Designing a minibinder against cysteine dioxygenase

A single phenylalanine in a loop of the target gives this site much of its character: it offers an aromatic surface beside prolines and glycines. Elsewhere the site turns polar, with an arginine on one strand and a glutamate on a helix. The target is an actinomycete cysteine dioxygenase, a member of the enzyme family that oxidizes cysteine to cysteine sulfinic acid. The binder is a 93-residue minibinder.

Target sequence: MTISTTTSRGSVLAATAAELAERSAEWLPRVRLDPQGRWYERLHRYDDQEIWLISWLPGQTTGLHDHGGSRGAFAVALGSLEERDLSGVREITPGRARAFGPEYVHEVRNGSFAPAVSVHVYSPPLTTMNRYDLVGDRLVRLATEEAAQW

Starting binder sequence: NEEEDVPVKFNRLDYKKRELPLYKKLAENPKEYNEYVDKIFKEWAKEAKGKDKKEAEELLKKYQDFRKNLAEEAEKLVEEIKKLEKEAEKEKK

In silico complex, binder last:
């Protein structure tokens, strides 16, 4: 018996992120490296999704956060990133993308010695983002950020 | 929470081509970038113990070597790009 596969929402978002990461002419001239914090810029905003470009100097991190009910995906265009969630830590490199649902909490960090660049897609476009701390095995919400401020 | 690891197409030649301009951007701002990275790894090494301290010091050293040799690394990328372009042309019939 052959099990039929269906395209998930996550895999569609991941493909979008990866395709844009490969089209460097669209983003490479605009990317910056910012010692004061992660550099980020919205590349596109559509009714049903938005796409962000982020650069990461060594040690720069998001902290633990969610996406306020939006699904998302990201792909690494240059370098590598670490993703931490409740189950552990993993390295994300070009050739692999991560997709996630509306309740996923993770931290993304540049744990290497070289800069990294990544493309992120959110659907629907972000409205809020909650920040967390992990105390033992429990998430403790620290703050909520509003997308209007970005 | 519905997370998944999605294999995606990756073109090594295109990747190398986008690395080269980033090395140029690093070369344009070496002092501020270098001071930032030195600070981060030194702070990590100062506060860490045992294995973690050694790891932070090793990362700082790798970064310093990479930065010191940035021009050489850029030249290697140019040669790798030429080689990959040549291989791509041989595969056309």
């Amino acid at each position: 018996m052959t099990i039929s596969t269906t395209t998930s929402r996550g895999s569609v978002l991941a493909a979008t992120a990866a395709e844009l990461a490969e089209r460097s002419a669209e983003w490479l001239p605009r990317v910056r490296l910012d010692p004061q914090g992660r550099w980020y810029e919205r590349l596109h905003r559509y009714d049903d999704q938005e796409i962000w470009l982020i650069s990461w100097l060594p040690g720069q991190t998001t902290g633990l956060h969610d996406h306020g009910g939006s699904r998302g995906a990201f792909a690494v265009a240059l370098g590598s990133l670490e993703e931490r969630d409740l189950s552990g830590v993993r390295e994300i490199t070009p050739g692999r993308a991560r997709a996630f649902g509306p309740e996923y909490v993770h931290e993304v960090r540049n744990g290497s010695f070289a800069p990294a660049v990544s493309v992120h897609v959110y659907s629907p476009p972000l409205t809020t983002m909650n920040r967390y701390d992990l105390v033992g095995d429990r998430l403790v919400r620290l703050a909520t950020e509003e997308a209007a401020q970005w | 929470n519905e997370e998944e690891d999605v294999p995606v197409k990756f073109n090594r030649l295109d990747y190398k081509k986008r690395e080269l301009p980033l090395y140029k951007k690093l070369a344009e701002n070496p002092k501020e970038y270098n001071e930032y990275v030195d600070k981060i790894f030194k702070e990590w090494a100062k506060e860490a113990k045992g294995k973690d301290k050694k790891e932070a010091e090793e990362l700082l050293k790798k970064y310093q070597d990479f930065r010191k040799n940035l021009a050489e690394e850029a030249e290697k990328l140019v040669e790798e790009i030429k080689k990959l372009e040549k291989e791509a042309e041989k595969e056309k019939k």

The phenylalanine is target Phe113, and the binder's third helix meets it with Lys62, Tyr63 and Phe66. The second helix lies over target Pro35, Leu57 and Pro58, and the first helix runs along target Glu22, Trp27 and Leu78. The binder's N-terminal strand pairs with the target strand containing Ala97 and Ala99.

The structures are models, and calculation alone decides whether a mutation strengthens, weakens or maintains binding. Each candidate alters the working design, which is replaced only when a candidate improves on it.

1. The first candidate carries E2V/V6I/P7A, all in the binder's N-terminal strand. It is predicted to destabilize the complex severely, so the starting design remains the working design. Binder Glu2 forms a salt bridge with target Arg71, Val6 packs against target Ser11 and Ala14, and Pro7 makes only slight contact with target Gly95. The modelled candidate has no reliable bound arrangement. Valine has no charge to offer Arg71, which may contribute, but the three mutations cannot be separated.

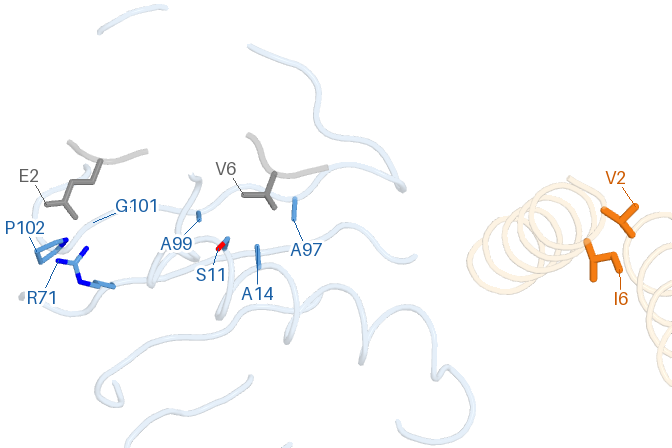
Close-up of E2V and V6I laid onto the earlier design's pose, with the old side chains gray, the new ones orange and target residues, including Arg71, Ser11 and Ala14, in blue. Here and below, any dashes link polar atoms that lie close in one sampled model; only those that persist from model to model count as bonds in the text.

2. Next come V8Y in a binder loop, E19F in the first helix and E32S in the second. The calculation finds this candidate about equal to the working design, which stays as it was. Tyr8 retains Val8's contacts with target Ala18, Gly95 and Arg96, reaches target Glu22 and Ala97, and adds a side-chain hydrogen bond to the backbone of Gly95. Phe19 still rests on target Leu78, as Glu19 did, while Ser32 loses Glu32's contact with target Pro35. The gains and losses may roughly cancel.

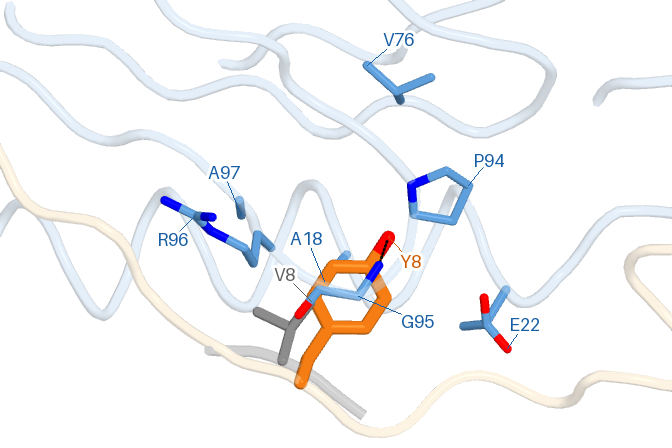
Close-up of V8Y with target residues including Ala18, Glu22, Gly95 and Arg96.

3. This candidate combines D5E in the N-terminal strand with Y36L in the second helix. It underperforms in silico by a wide margin and is not carried forward. Glu5 still packs against target Arg96 and now forms a salt bridge with it. Leu36 keeps target Pro35 but gives up Tyr36's contacts with target Leu57 and Pro58, along with the side-chain hydrogen bond to the Pro58 backbone. Leucine lacks tyrosine's polar hydroxyl, so the loss at 36 probably outweighs the new charge pair.

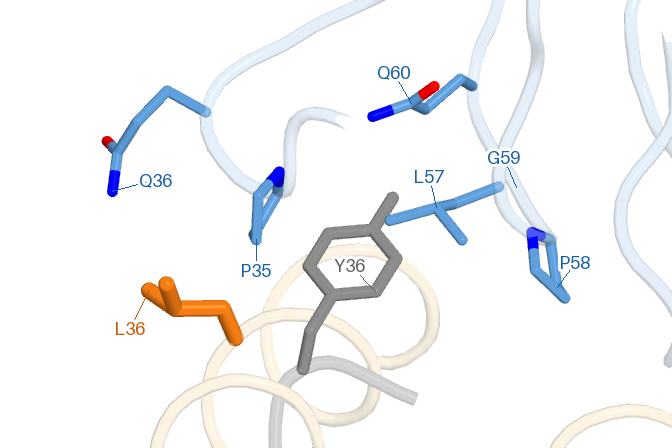
Close-up of Y36L with target residues including Pro35, Leu57 and Pro58.

4. Here E3I in the strand, R18W in the first helix and K62F in the third are tried together. The candidate is strongly disfavored by the calculation, and the working design is unchanged. Arg18 has been making a salt bridge with target Glu22, a hydrogen bond to the Ala77 backbone, and contacts with target Ser24, Trp27 and Leu78. Glu3 touches target Arg98, Phe100 and Tyr104 but sits near the like-charged Asp85; Lys62 lies against target Phe113. No dependable interface is modelled for the replacements. Tryptophan cannot supply arginine's positive charge, a plausible though unisolated cause.

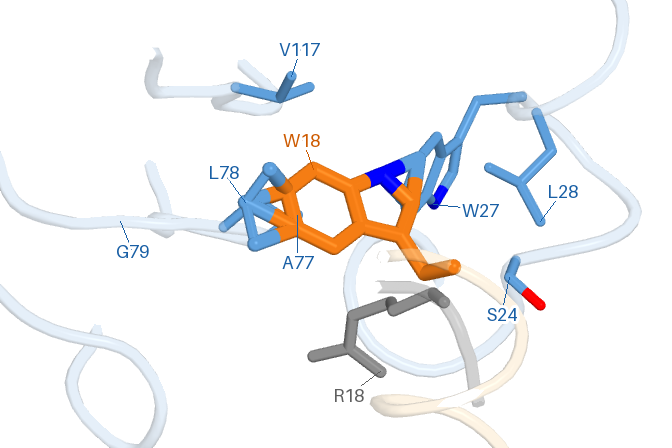
Close-up of R18W with target residues including Ser24, Trp27, Ala77 and Leu78.

5. E2F, Y36S and K62F make up the next candidate. Its modelled interface deteriorates greatly, and the working design holds its place. Phe2 packs on target Gly10, Phe100 and Gly101 and gains a backbone pairing with Gly101, but the salt bridge to target Arg71 is gone. Ser36 touches only target Pro35, losing Leu57, Pro58 and the hydrogen bond to the latter's backbone. Phe62 remains on target Phe113. The small serine probably leaves too little contact at 36, though the loss at position 2 may matter as well.

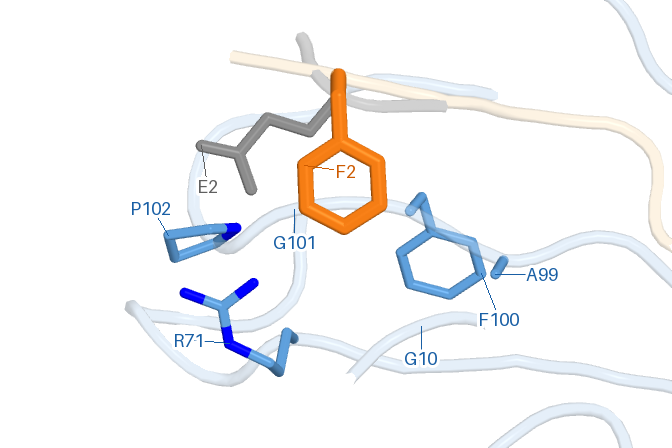
Close-up of E2F with target residues including Arg71, Phe100 and Gly101.

6. The next set is E2Y in the strand, R18L in the first helix and F41V in the second. It is expected to reduce affinity sharply, so nothing is carried forward. The mutations remove the partners of two salt bridges, binder Glu2 with target Arg71 and binder Arg18 with target Glu22. Phe41 makes only marginal contact with target Pro58 and Ser112. The model gives no trustworthy placement for the new side chains. Neither tyrosine nor leucine carries the charge it replaces, which likely contributes.

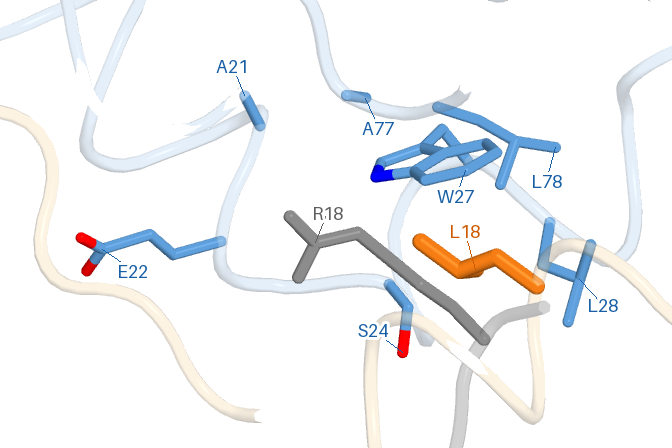
Close-up of R18L with target residues including Glu22, Ser24, Trp27 and Ala77.

7. Y15R and L22I in the first helix are joined by Y63M in the third. This candidate is predicted to destabilize the complex by a large amount, and the working design stands. Tyr15 packs on target Leu78 and Pro94 and its side chain hydrogen-bonds to the Gly79 backbone. Leu22 also meets Leu78, while Tyr63 meets target Phe113. The altered interface is not modelled with confidence. Arginine lacks tyrosine's aromatic ring, a possible reason, but the result cannot be assigned to one mutation.

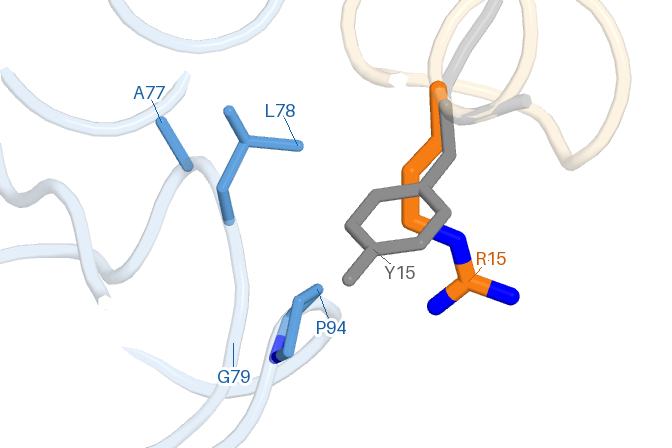
Close-up of Y15R laid onto the earlier design's pose, with target residues Ala77, Leu78, Gly79 and Pro94.

8. Now D14N in the first helix is paired with Y33F in the second. The candidate outperforms the working design in silico and replaces it. Asp14 sits near target Glu22, a like-charged neighbor; Asn14 makes only light contact there. Phe33 retains both of Tyr33's contacts, target Leu57 and Pro115, and binder Tyr15 additionally packs on target Ala77. Removing the charge repulsion at 14 may help, although the effect of Y33F is not separated from it.

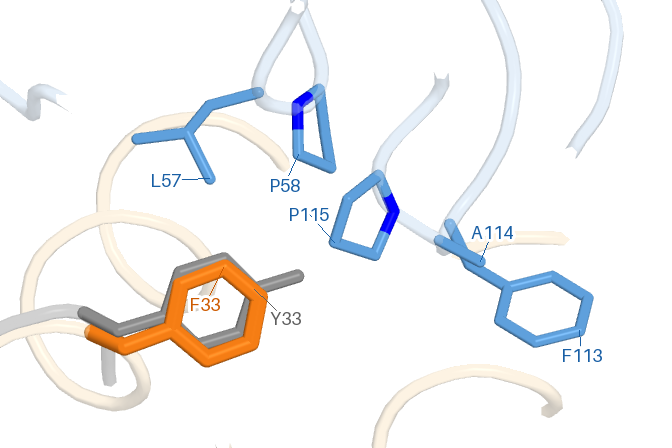
Close-up of Y33F with target residues including Leu57, Pro58 and Pro115.

9. Three first-helix mutations follow: E19A, P21H and L22I. They are predicted to stabilize the complex, and this candidate becomes the working design. Ala19 has little contact with target Leu78. His21 keeps Pro21's packing on target Leu28 and adds a side-chain hydrogen bond to its backbone. Ile22 holds target Leu33, Leu78 and Pro115 while also reaching Leu28, Val31 and Val117. Binder Arg18 gains a hydrogen bond to target Ser24. The broader nonpolar contact at 22 may contribute, but the improvement belongs to the set.

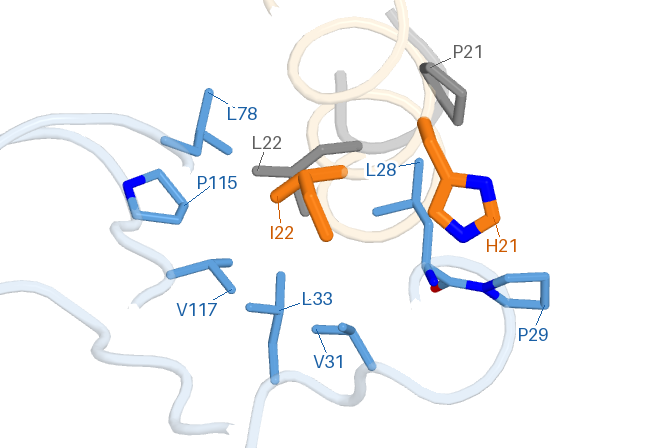
Close-up of P21H and L22I with target residues including Leu28, Val31, Leu33 and Leu78.

10. V8E in the loop and R18P in the first helix are tested together. The calculation disfavors them heavily, and the working design is retained. Val8 packs on target Ala18, Gly95 and Arg96 and pairs with Gly95 through its backbone. Arg18 now holds a salt bridge with target Glu22, hydrogen bonds to Ser24 and to the backbones of Ala21 and Ala77, and contacts with Trp27 and Leu28. The candidate yields no convincing bound model. Proline has no charge with which to answer Glu22, a likely part of the problem.

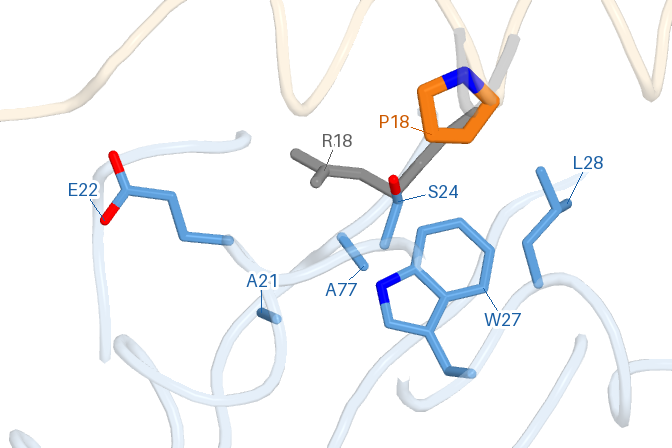
Close-up of R18P with target residues including Ala21, Glu22, Ser24 and Trp27.

11. This candidate brings N11S in a loop, V37F in the second helix and Y63S in the third. The modelled interface improves, and the three mutations enter the working design. Ser11 preserves the hydrogen bond from the binder backbone to target Glu22. Phe37 stays on target Pro58, whereas Ser63 nearly gives up target Phe113. Elsewhere, binder Trp44 now packs on target Pro58, Arg109 and Gly111. Those added Trp44 contacts may outweigh what is lost at 63, but no single mutation can claim the gain.

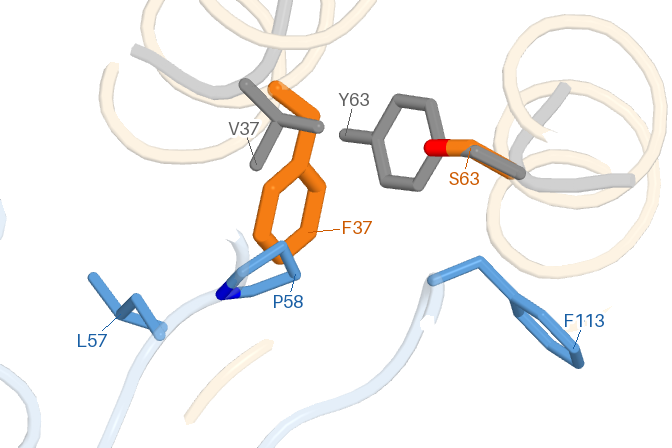
Close-up of V37F and Y63S with target residues Leu57, Pro58 and Phe113.

12. N1Y at the N-terminus is combined with S63K and F66M in the third helix. The candidate underperforms badly in silico and is set aside. Tyr1 gains target Leu86, Glu103, Tyr104 and Val105, and Lys63 packs on target Phe113. Met66, however, has no lasting target contact, where Phe66 packs on Phe113 and Ala114. Losing that aromatic side chain may cost more than the new contacts return, though the mutations are not tested apart.

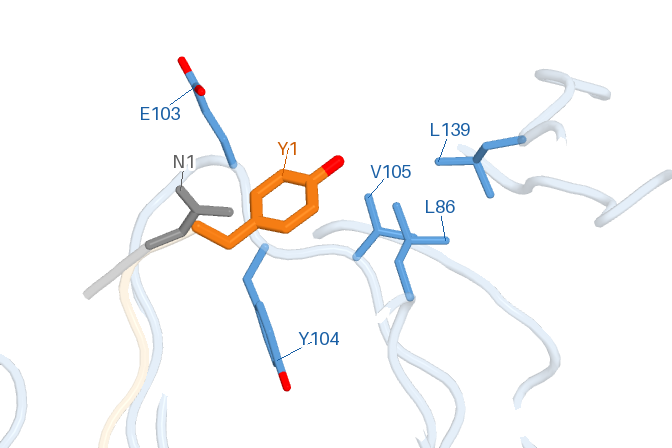
Close-up of N1Y with target residues including Leu86, Glu103, Tyr104 and Val105.

13. K25Q in the first helix, I40V in the second and E72D in the third come next. They are expected to leave affinity essentially unchanged, and the working design is kept. Gln25 maintains Lys25's side-chain hydrogen bond to the target Val31 backbone and removes a positive charge near target Arg32. Val40, like Ile40, only grazes target Pro58 and Gly59, and position 72 has no settled contact before or after. Little changes at the mutated positions, consistent with the result.

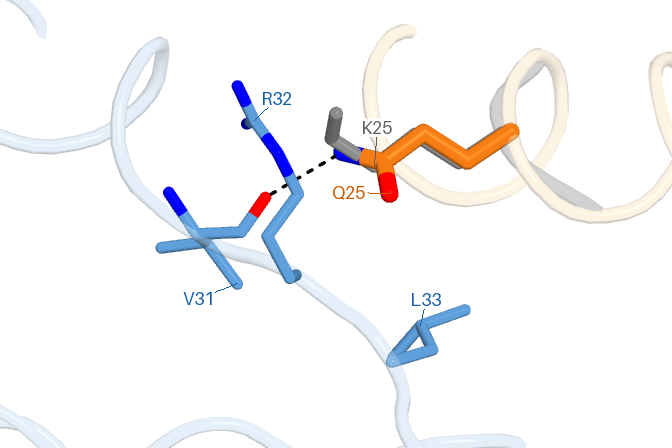
Close-up of K25Q with target residues Val31, Arg32 and Leu33.

14. Two arginines are introduced, I22R in the first helix and S63R in the third. The complex is predicted to be strongly destabilized, and neither mutation is adopted. Ile22 packs on target Val31, Leu33, Leu78 and Pro115; Ser63 has only a faint contact with target Phe113. The modelled interface is no longer well defined. A charged side chain is poorly suited to the nonpolar surroundings at 22, which probably contributes, with S63R's share unknown.

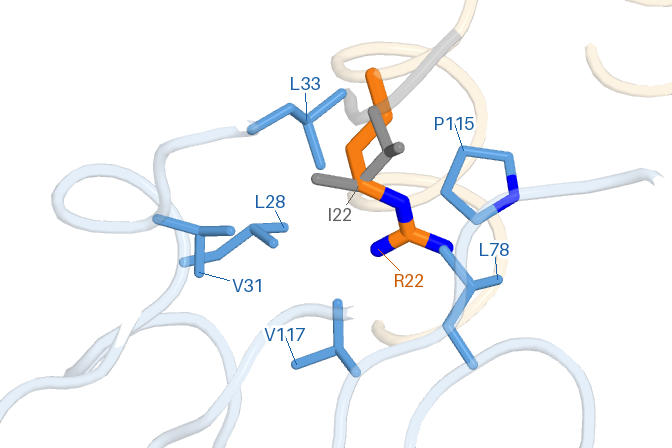
Close-up of I22R laid onto the earlier design's pose, with target residues including Val31, Leu33, Leu78 and Pro115.

15. F10T in a binder loop is tried with E32K in the second helix. The calculation rates the candidate level with the working design, which is not replaced. Thr10 keeps target Glu22 and Pro94 but loses Phe10's contact with Gly95. Lys32 packs on target Pro35 just as Glu32 does. Most of the local contact survives both substitutions, which fits the neutral outcome.

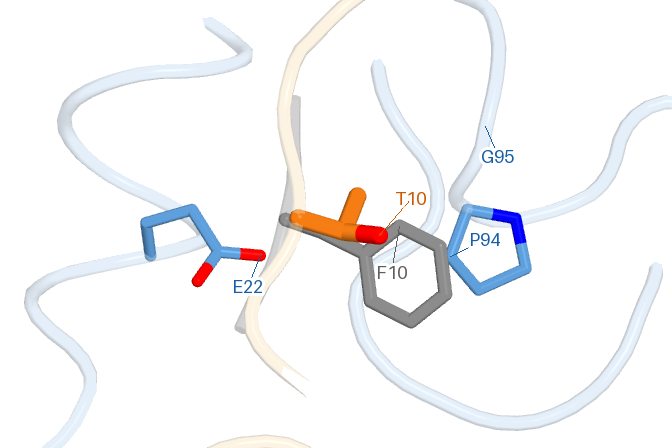
Close-up of F10T with target residues Glu22, Pro94 and Gly95.

The overall best is the candidate from paragraph 11, carrying D14N/Y33F/E19A/P21H/L22I/N11S/V37F/Y63S relative to the start. Its predicted advantage over the starting design is large, and its interface is modelled with confidence.

Final binder sequence: NEEEDVPVKFSRLNYKKRALHIYKKLAENPKEFNEYFDKIFKEWAKEAKGKDKKEAEELLKKSQDFRKNLAEEAEKLVEEIKKLEKEAEKEKK

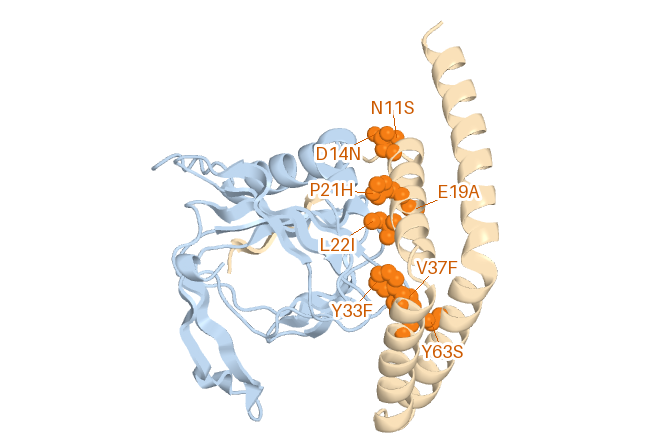
The whole final complex, with the target pale blue, the binder pale orange and the side chains that differ from the start shown as orange spheres.

What this target wants from a binder, as far as the predictions show, is charge in a few fixed places and nonpolar or aromatic contact between them. They favor arginine at binder position 18, facing target Glu22 and Ser24: tryptophan, leucine and proline all appear in strongly disfavored candidates. Glutamate at 2, opposite target Arg71, follows the same pattern against valine, phenylalanine and tyrosine. Each of those replacements had company, so the evidence is suggestive rather than clean.

Tyrosine at 36 combines packing on target Pro35 and Leu57 with a hydrogen bond to the Pro58 backbone, and both leucine and serine coincide with large losses. Tyrosine at 15 and phenylalanine at 66 also look worth keeping, each on the evidence of one combined candidate. At 22, a nonpolar side chain suits target Val31, Leu33 and Leu78. Isoleucine occurs in both a failed set and an improved one, so its partners matter; arginine is best avoided there.

Near target Glu22, a neutral side chain at 14 seems preferable to an acidic one. Position 63 accepts serine within an improved set, while methionine, lysine and arginine appear only in disfavored ones. Positions 10, 25 and 32 look tolerant, and position 8 accepts tyrosine, though glutamate there accompanies a large loss. The predictions favor protecting the charge pairs and the Tyr36 contacts first, then adjusting the nonpolar packing around them.